Biochemist: How does a small protein grip a site where exposed aromatic rings lie among charged side chains and loop backbone that needs hydrogen bonds? Our target is an Aeromicrobium protein containing a polynucleotide kinase (PNKP) phosphatase domain.

Its sequence is: MSESRPAVLFDLDGTLCDTRSIEHLVTGDEPDYRAFHAASARCPADPVVAEAARAAHREGRAVVIVSSREFIWRDLTMDWLVSHEIPYDGLYLRYSSDFRPAAVVKAELLGHVREDGFRPVAAWENHDAILDLWRESGIAEVHDARVESAQSP

The starting 67-residue minibinder is: GTEEQYQAAKKAVLKFLRKNYPEIKLPDKAFEKQAEPILVPLREKVDASGGKFTKADLVRFQYDHFL

Structural biologist: Every structure and binding effect here is computed, not measured. We compare each mutant with the parent sequence, meaning the best design so far.

Biochemist: Binder A35, in helix 2, grazes target F99. Does A35S leave binding better or worse?

Structural biologist: Neither; predicted binding is about equal. Serine also just brushes F99, probably too lightly to matter, so alanine stays.

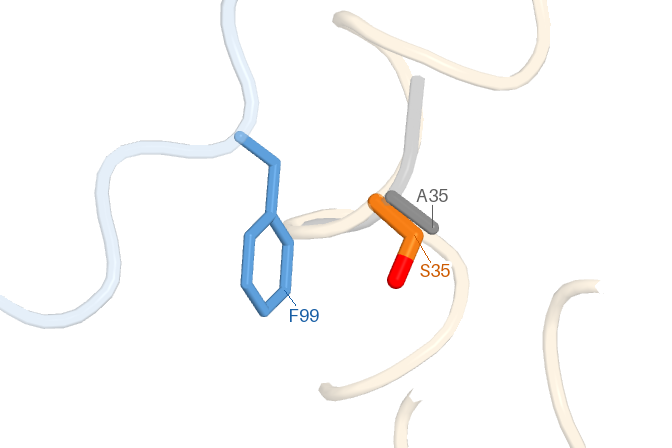
A35S beside target F99, with the old side chain gray, the new one orange and target residues blue. Each close-up shows one of several predicted models, with close polar atoms joined by dashes; the text counts only contacts that most of the models share.

Biochemist: Binder loop residue Y21 hydrogen-bonds to target E70 and lies against E70, S97 and F99. Does Y21M improve affinity?

Structural biologist: No, predicted affinity is poorer. Methionine still touches E70 and F99 but loses S97 and the hydrogen bond, suggesting that a polar ring suits this spot.

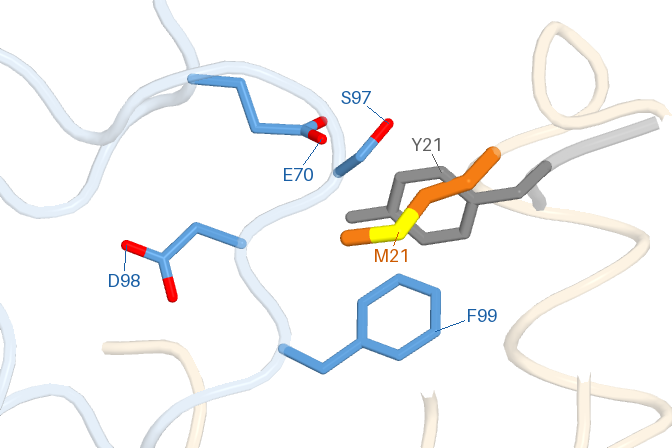
Y21M with target E70, S97, D98 and F99.

Biochemist: Binder H65, in helix 3, nestles along target F99, R100 and P101, making hydrogen bonds to that loop's backbone. How does H65Y bind?

Structural biologist: More weakly than the parent sequence, by prediction. No reliable binding arrangement emerges, so contacts cannot tell us why.

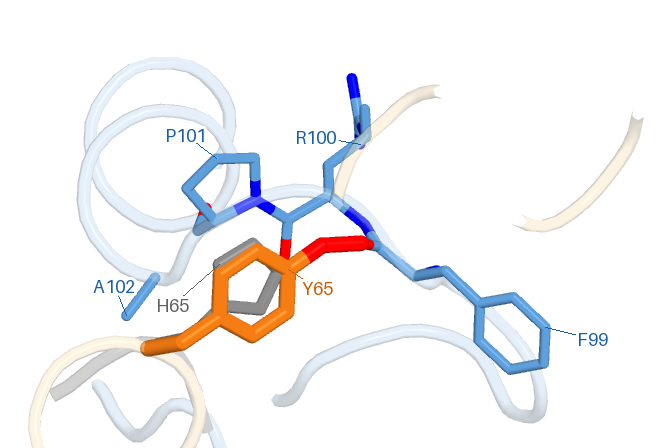
H65Y with target F99, R100, P101 and A102.

Biochemist: Binder P37, in helix 2, touches target F99 and R100; the terminal L67 touches target D13, Y33 and F36. Is P37V with L67K better or worse?

Structural biologist: Worse, in the model. Valine keeps proline's partners, while lysine retains D13 but leaves both rings. Losing that hydrophobic packing may be the cost, though neither change is isolated.

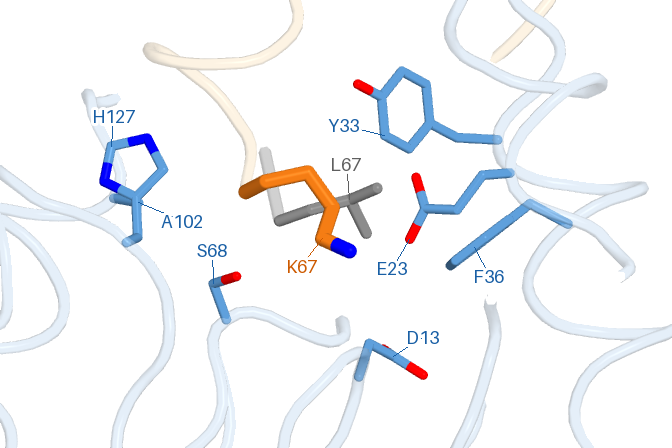
L67K with target D13, Y33, F36, S68 and H127.

Biochemist: Back to binder Y21, against target E70, S97 and F99. Does Y21H give better affinity?

Structural biologist: Yes, predicted affinity improves, and Y21H enters the parent sequence. Histidine keeps all those partners and the E70 hydrogen bond. Its smaller ring may let neighbors settle: binder N20 and F31 gain contacts, although P37 and H65 lose some.

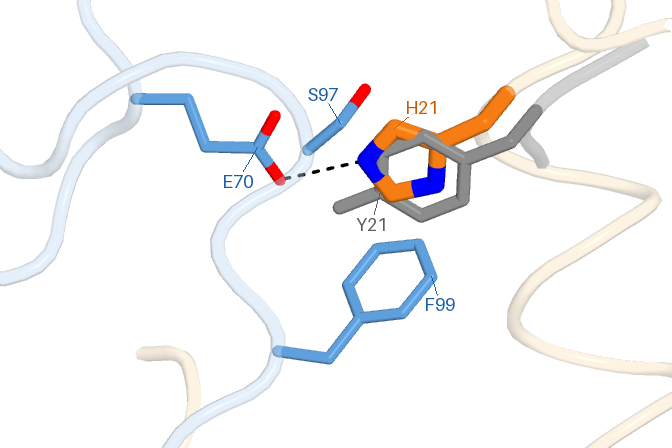
Y21H with target E70, S97 and F99.

Biochemist: Binder Q34, in helix 2, bonds to target S97's backbone and touches F99; Y63, in helix 3, rests on target H127. Describe binding with Q34Y and Y63R.

Structural biologist: It is predicted to match the parent sequence, so neither is kept. Tyrosine preserves glutamine's contacts, while arginine trades H127 for target V26 and a salt bridge to target E23. Gains and losses may cancel.

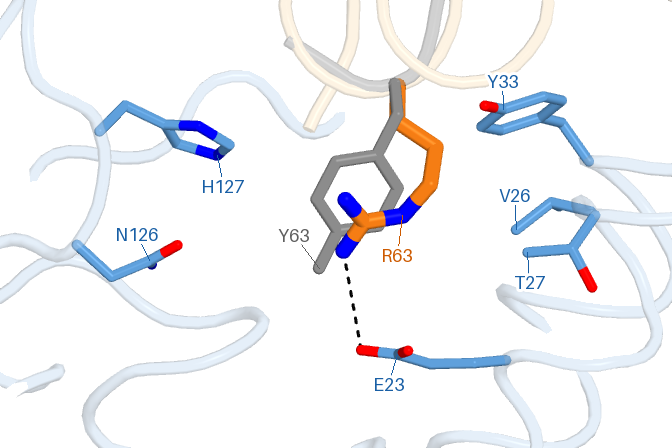
Y63R with target E23, V26, Y33 and H127.

Biochemist: Binder D64, in helix 3, hydrogen-bonds to target H127. Is D64Y better or worse?

Structural biologist: Worse, as computed. Tyrosine leans on H127 without that bond, and binder N20, F31 and I38 lose packing. Accommodating the large ring may shift the binder.

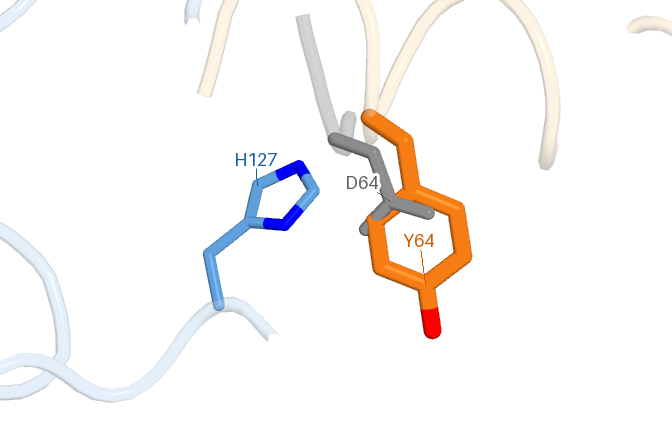
D64Y beside target H127.

Biochemist: Binder L67 sits against target Y33 and F36. Does L67M raise affinity?

Structural biologist: Yes, modelled affinity rises, and we carry it forward. Methionine keeps both rings, while its backbone bonds to target S68 and H127. A flexible, unbranched side chain plausibly lets the terminus satisfy both kinds of partner.

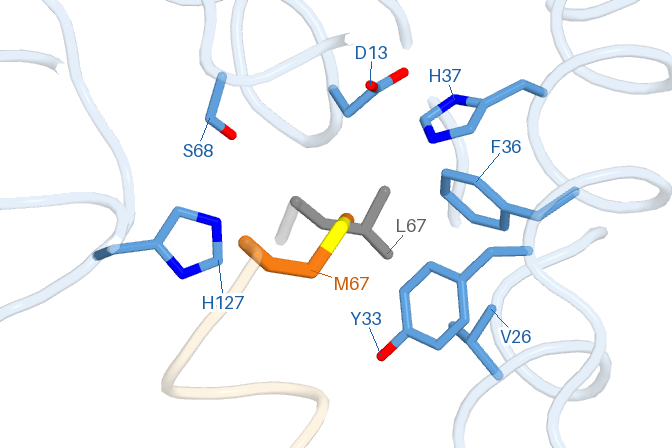
L67M with target Y33, F36, S68 and H127.

Biochemist: Binder H65 now touches target R100 and P101 and bonds to the backbone of F99 and A102. How does H65Y bind in this background?

Structural biologist: More weakly again, by prediction. Tyrosine keeps those contacts and adds packing against F99, so the contacts don't explain it. It may simply be too large.

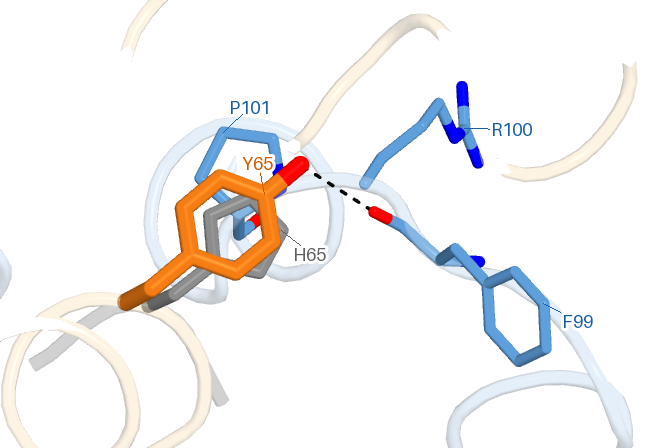
H65Y with target F99, R100 and P101.

Biochemist: Binder N20, in helix 1, bonds to target R34's backbone; V59, in helix 3, touches target T27 and P31. Do N20F and V59N together help or hurt?

Structural biologist: Predicted binding is far worse. Phenylalanine lies against target Y33 and R34, but its side chain cannot hydrogen-bond. Asparagine swaps valine's packing for a bond to target G28's backbone. Either loss could be responsible.

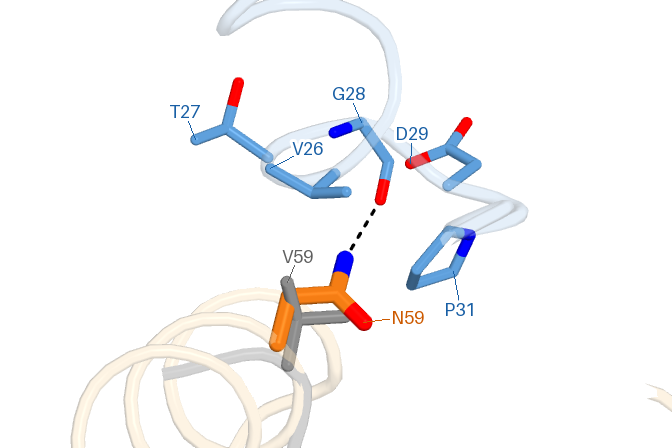
V59N with target T27, G28 and P31.

Biochemist: Binder L17, in helix 1, touches target F99; K55, in helix 3, touches target D29 and bonds to its backbone. Does L17Y with K55E improve affinity?

Structural biologist: No, computed affinity is far poorer. Tyrosine reaches target E70, S97 and F99, while binder H21 loses the latter two. Glutamate hardly meets D29. Crowding of H21 and repulsion between acids are both plausible.

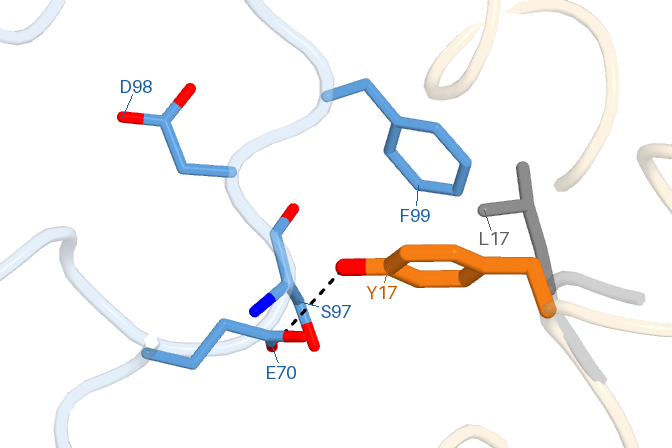
L17Y with target E70, S97, D98 and F99.

Biochemist: With binder N20 still on target R34, and K55 on target D29, how does the N20Q, K55L mutant bind?

Structural biologist: More tightly, in the prediction, so both join the parent sequence. Glutamine bonds to the backbone of both target Y33 and R34, perhaps through its longer reach. Leucine rests against D29 without a hydrogen bond. The credit belongs to the pair.

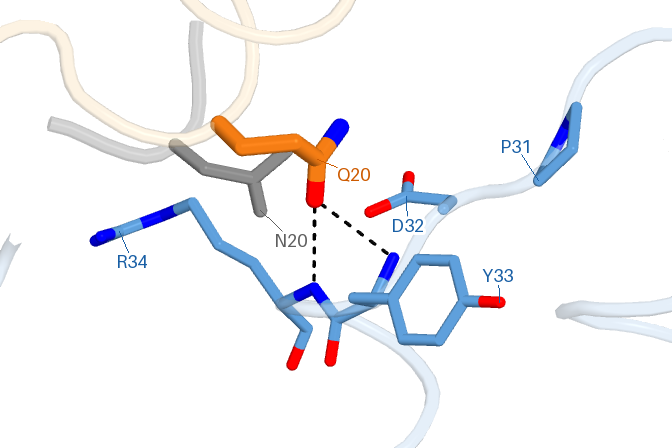
N20Q with target P31, D32, Y33 and R34.

Biochemist: The binder's own E23, in a loop, skims target R34 and S97. Is E23D better or worse?

Structural biologist: Neither; expected binding is about equal, and glutamate stays. The shorter aspartate makes no lasting contact, but there is probably little to lose.

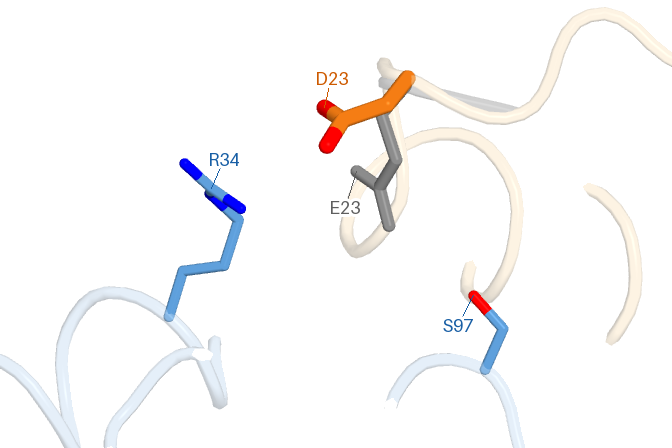
Binder E23D with target R34 and S97.

Biochemist: Binder Q34 still meets target S97 and F99, while Q62, in helix 3, grazes target P31 and Y33. Does Q34Y with Q62L give better affinity?

Structural biologist: Yes, predicted affinity is better, and both are kept. Tyrosine retains glutamine's contacts and adds packing against S97; leucine remains peripheral. The broader ring may help, but Q34Y brings no net gain alongside Y63R, so I cannot credit it alone.

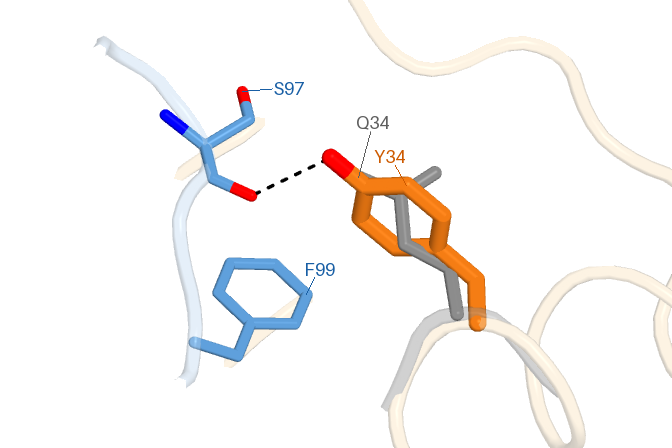
Q34Y with target S97 and F99.

Biochemist: Binder L17 rests on target F99, and M67 on target Y33 and F36. Describe binding with L17F and M67E.

Structural biologist: It is predicted to be far weaker, with no trustworthy bound structure to inspect. Extra bulk near F99, or a charge against the aromatic patch, could be to blame.

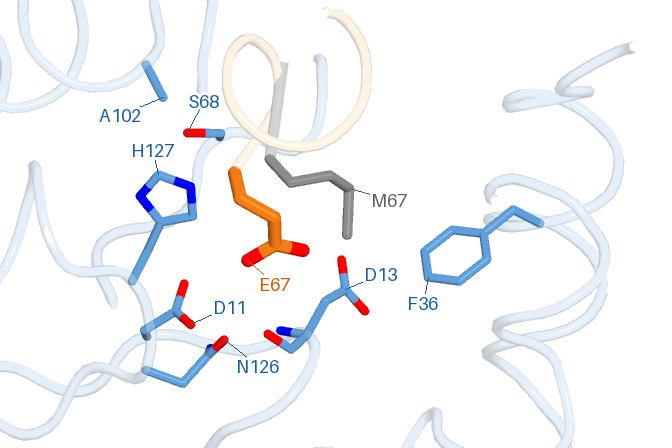
M67E with target D11, D13, F36, S68 and H127.

Biochemist: Binder L55 touches target D29, and V59 touches target T27 and G28. Is L55R with V59I better or worse?

Structural biologist: Neither, as modelled, so the parent sequence stands. Arginine bonds to D29's backbone and forms a salt bridge with target E30; isoleucine touches target T27, D29 and P31. Competing water may make the new charge pair worth little.

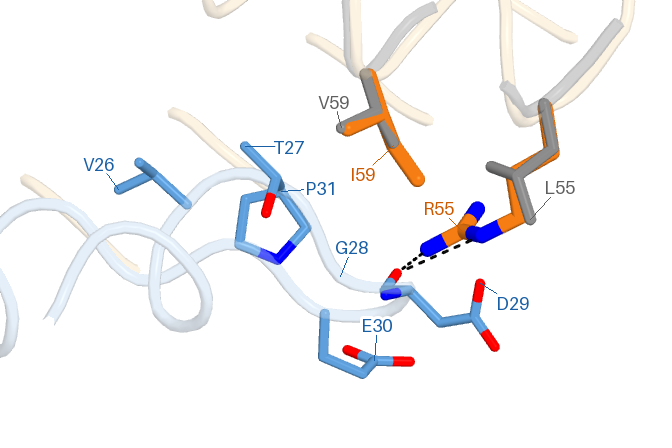
V59I and L55R with target residues V26 through P31.

Biochemist: Binder D64 now only brushes target A102. Does D64L improve affinity?

Structural biologist: No, predicted affinity is about equal, and aspartate stays. Leucine likewise just brushes A102, suggesting that the acid is dispensable in this background.

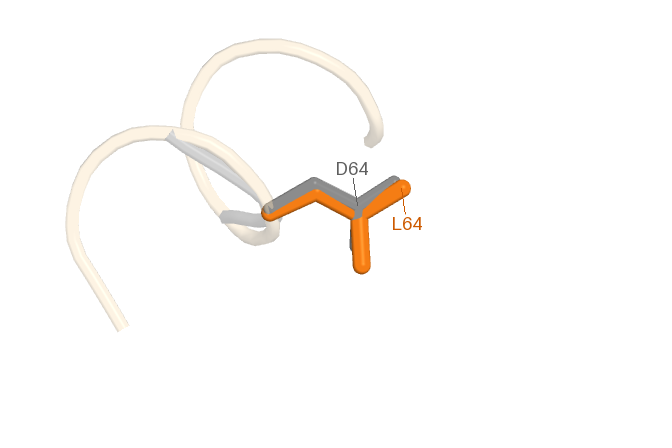
D64L on the binder.

Biochemist: Which design comes out best overall?

Structural biologist: The one carrying N20Q, Y21H, Q34Y, K55L, Q62L and L67M. It is predicted to bind far better than the start, with a confidently modelled interface.

Its sequence is: GTEEQYQAAKKAVLKFLRKQHPEIKLPDKAFEKYAEPILVPLREKVDASGGKFTLADLVRFLYDHFM

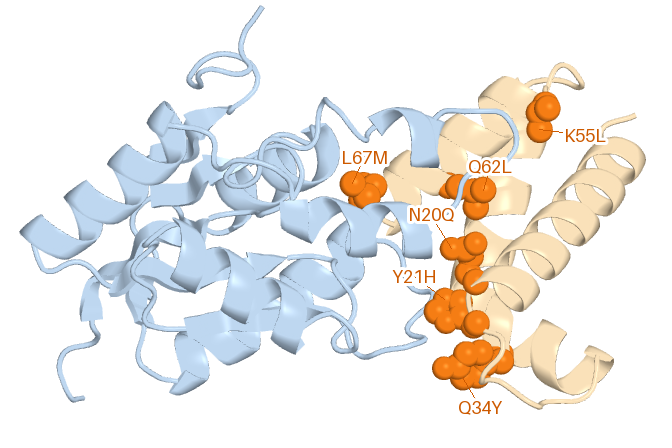
The final complex, with the target pale blue, the binder pale orange and side chains that differ from the start as orange spheres.

Biochemist: So what does this target want from a binder?

Structural biologist: The predictions favor surrounding target F99 with hydrophobic side chains and rings: binder L17, H21, I24, Y34 and F66. Histidine is preferred to tyrosine or methionine at 21, although its bond to target E70 is absent from the final model. At 65, along target R100 and P101, histidine also beats tyrosine.

They favor methionine at binder 67 against target Y33 and F36, with its backbone bonding to S68 and H127. Paired changes suggest, less firmly, an amide at 20 that reaches the backbone of target Y33 and R34, and aliphatic side chains at 55 and 59 along target T27 to D29.

They disfavor tyrosine at binder 64 and, again from pairs, aromatics at 17 or 20, an acid at 55, asparagine at 59 and either charge at 67. Added salt bridges bring no clear predicted gain; well-sized packing and hydrogen bonds involving backbone appear to matter more.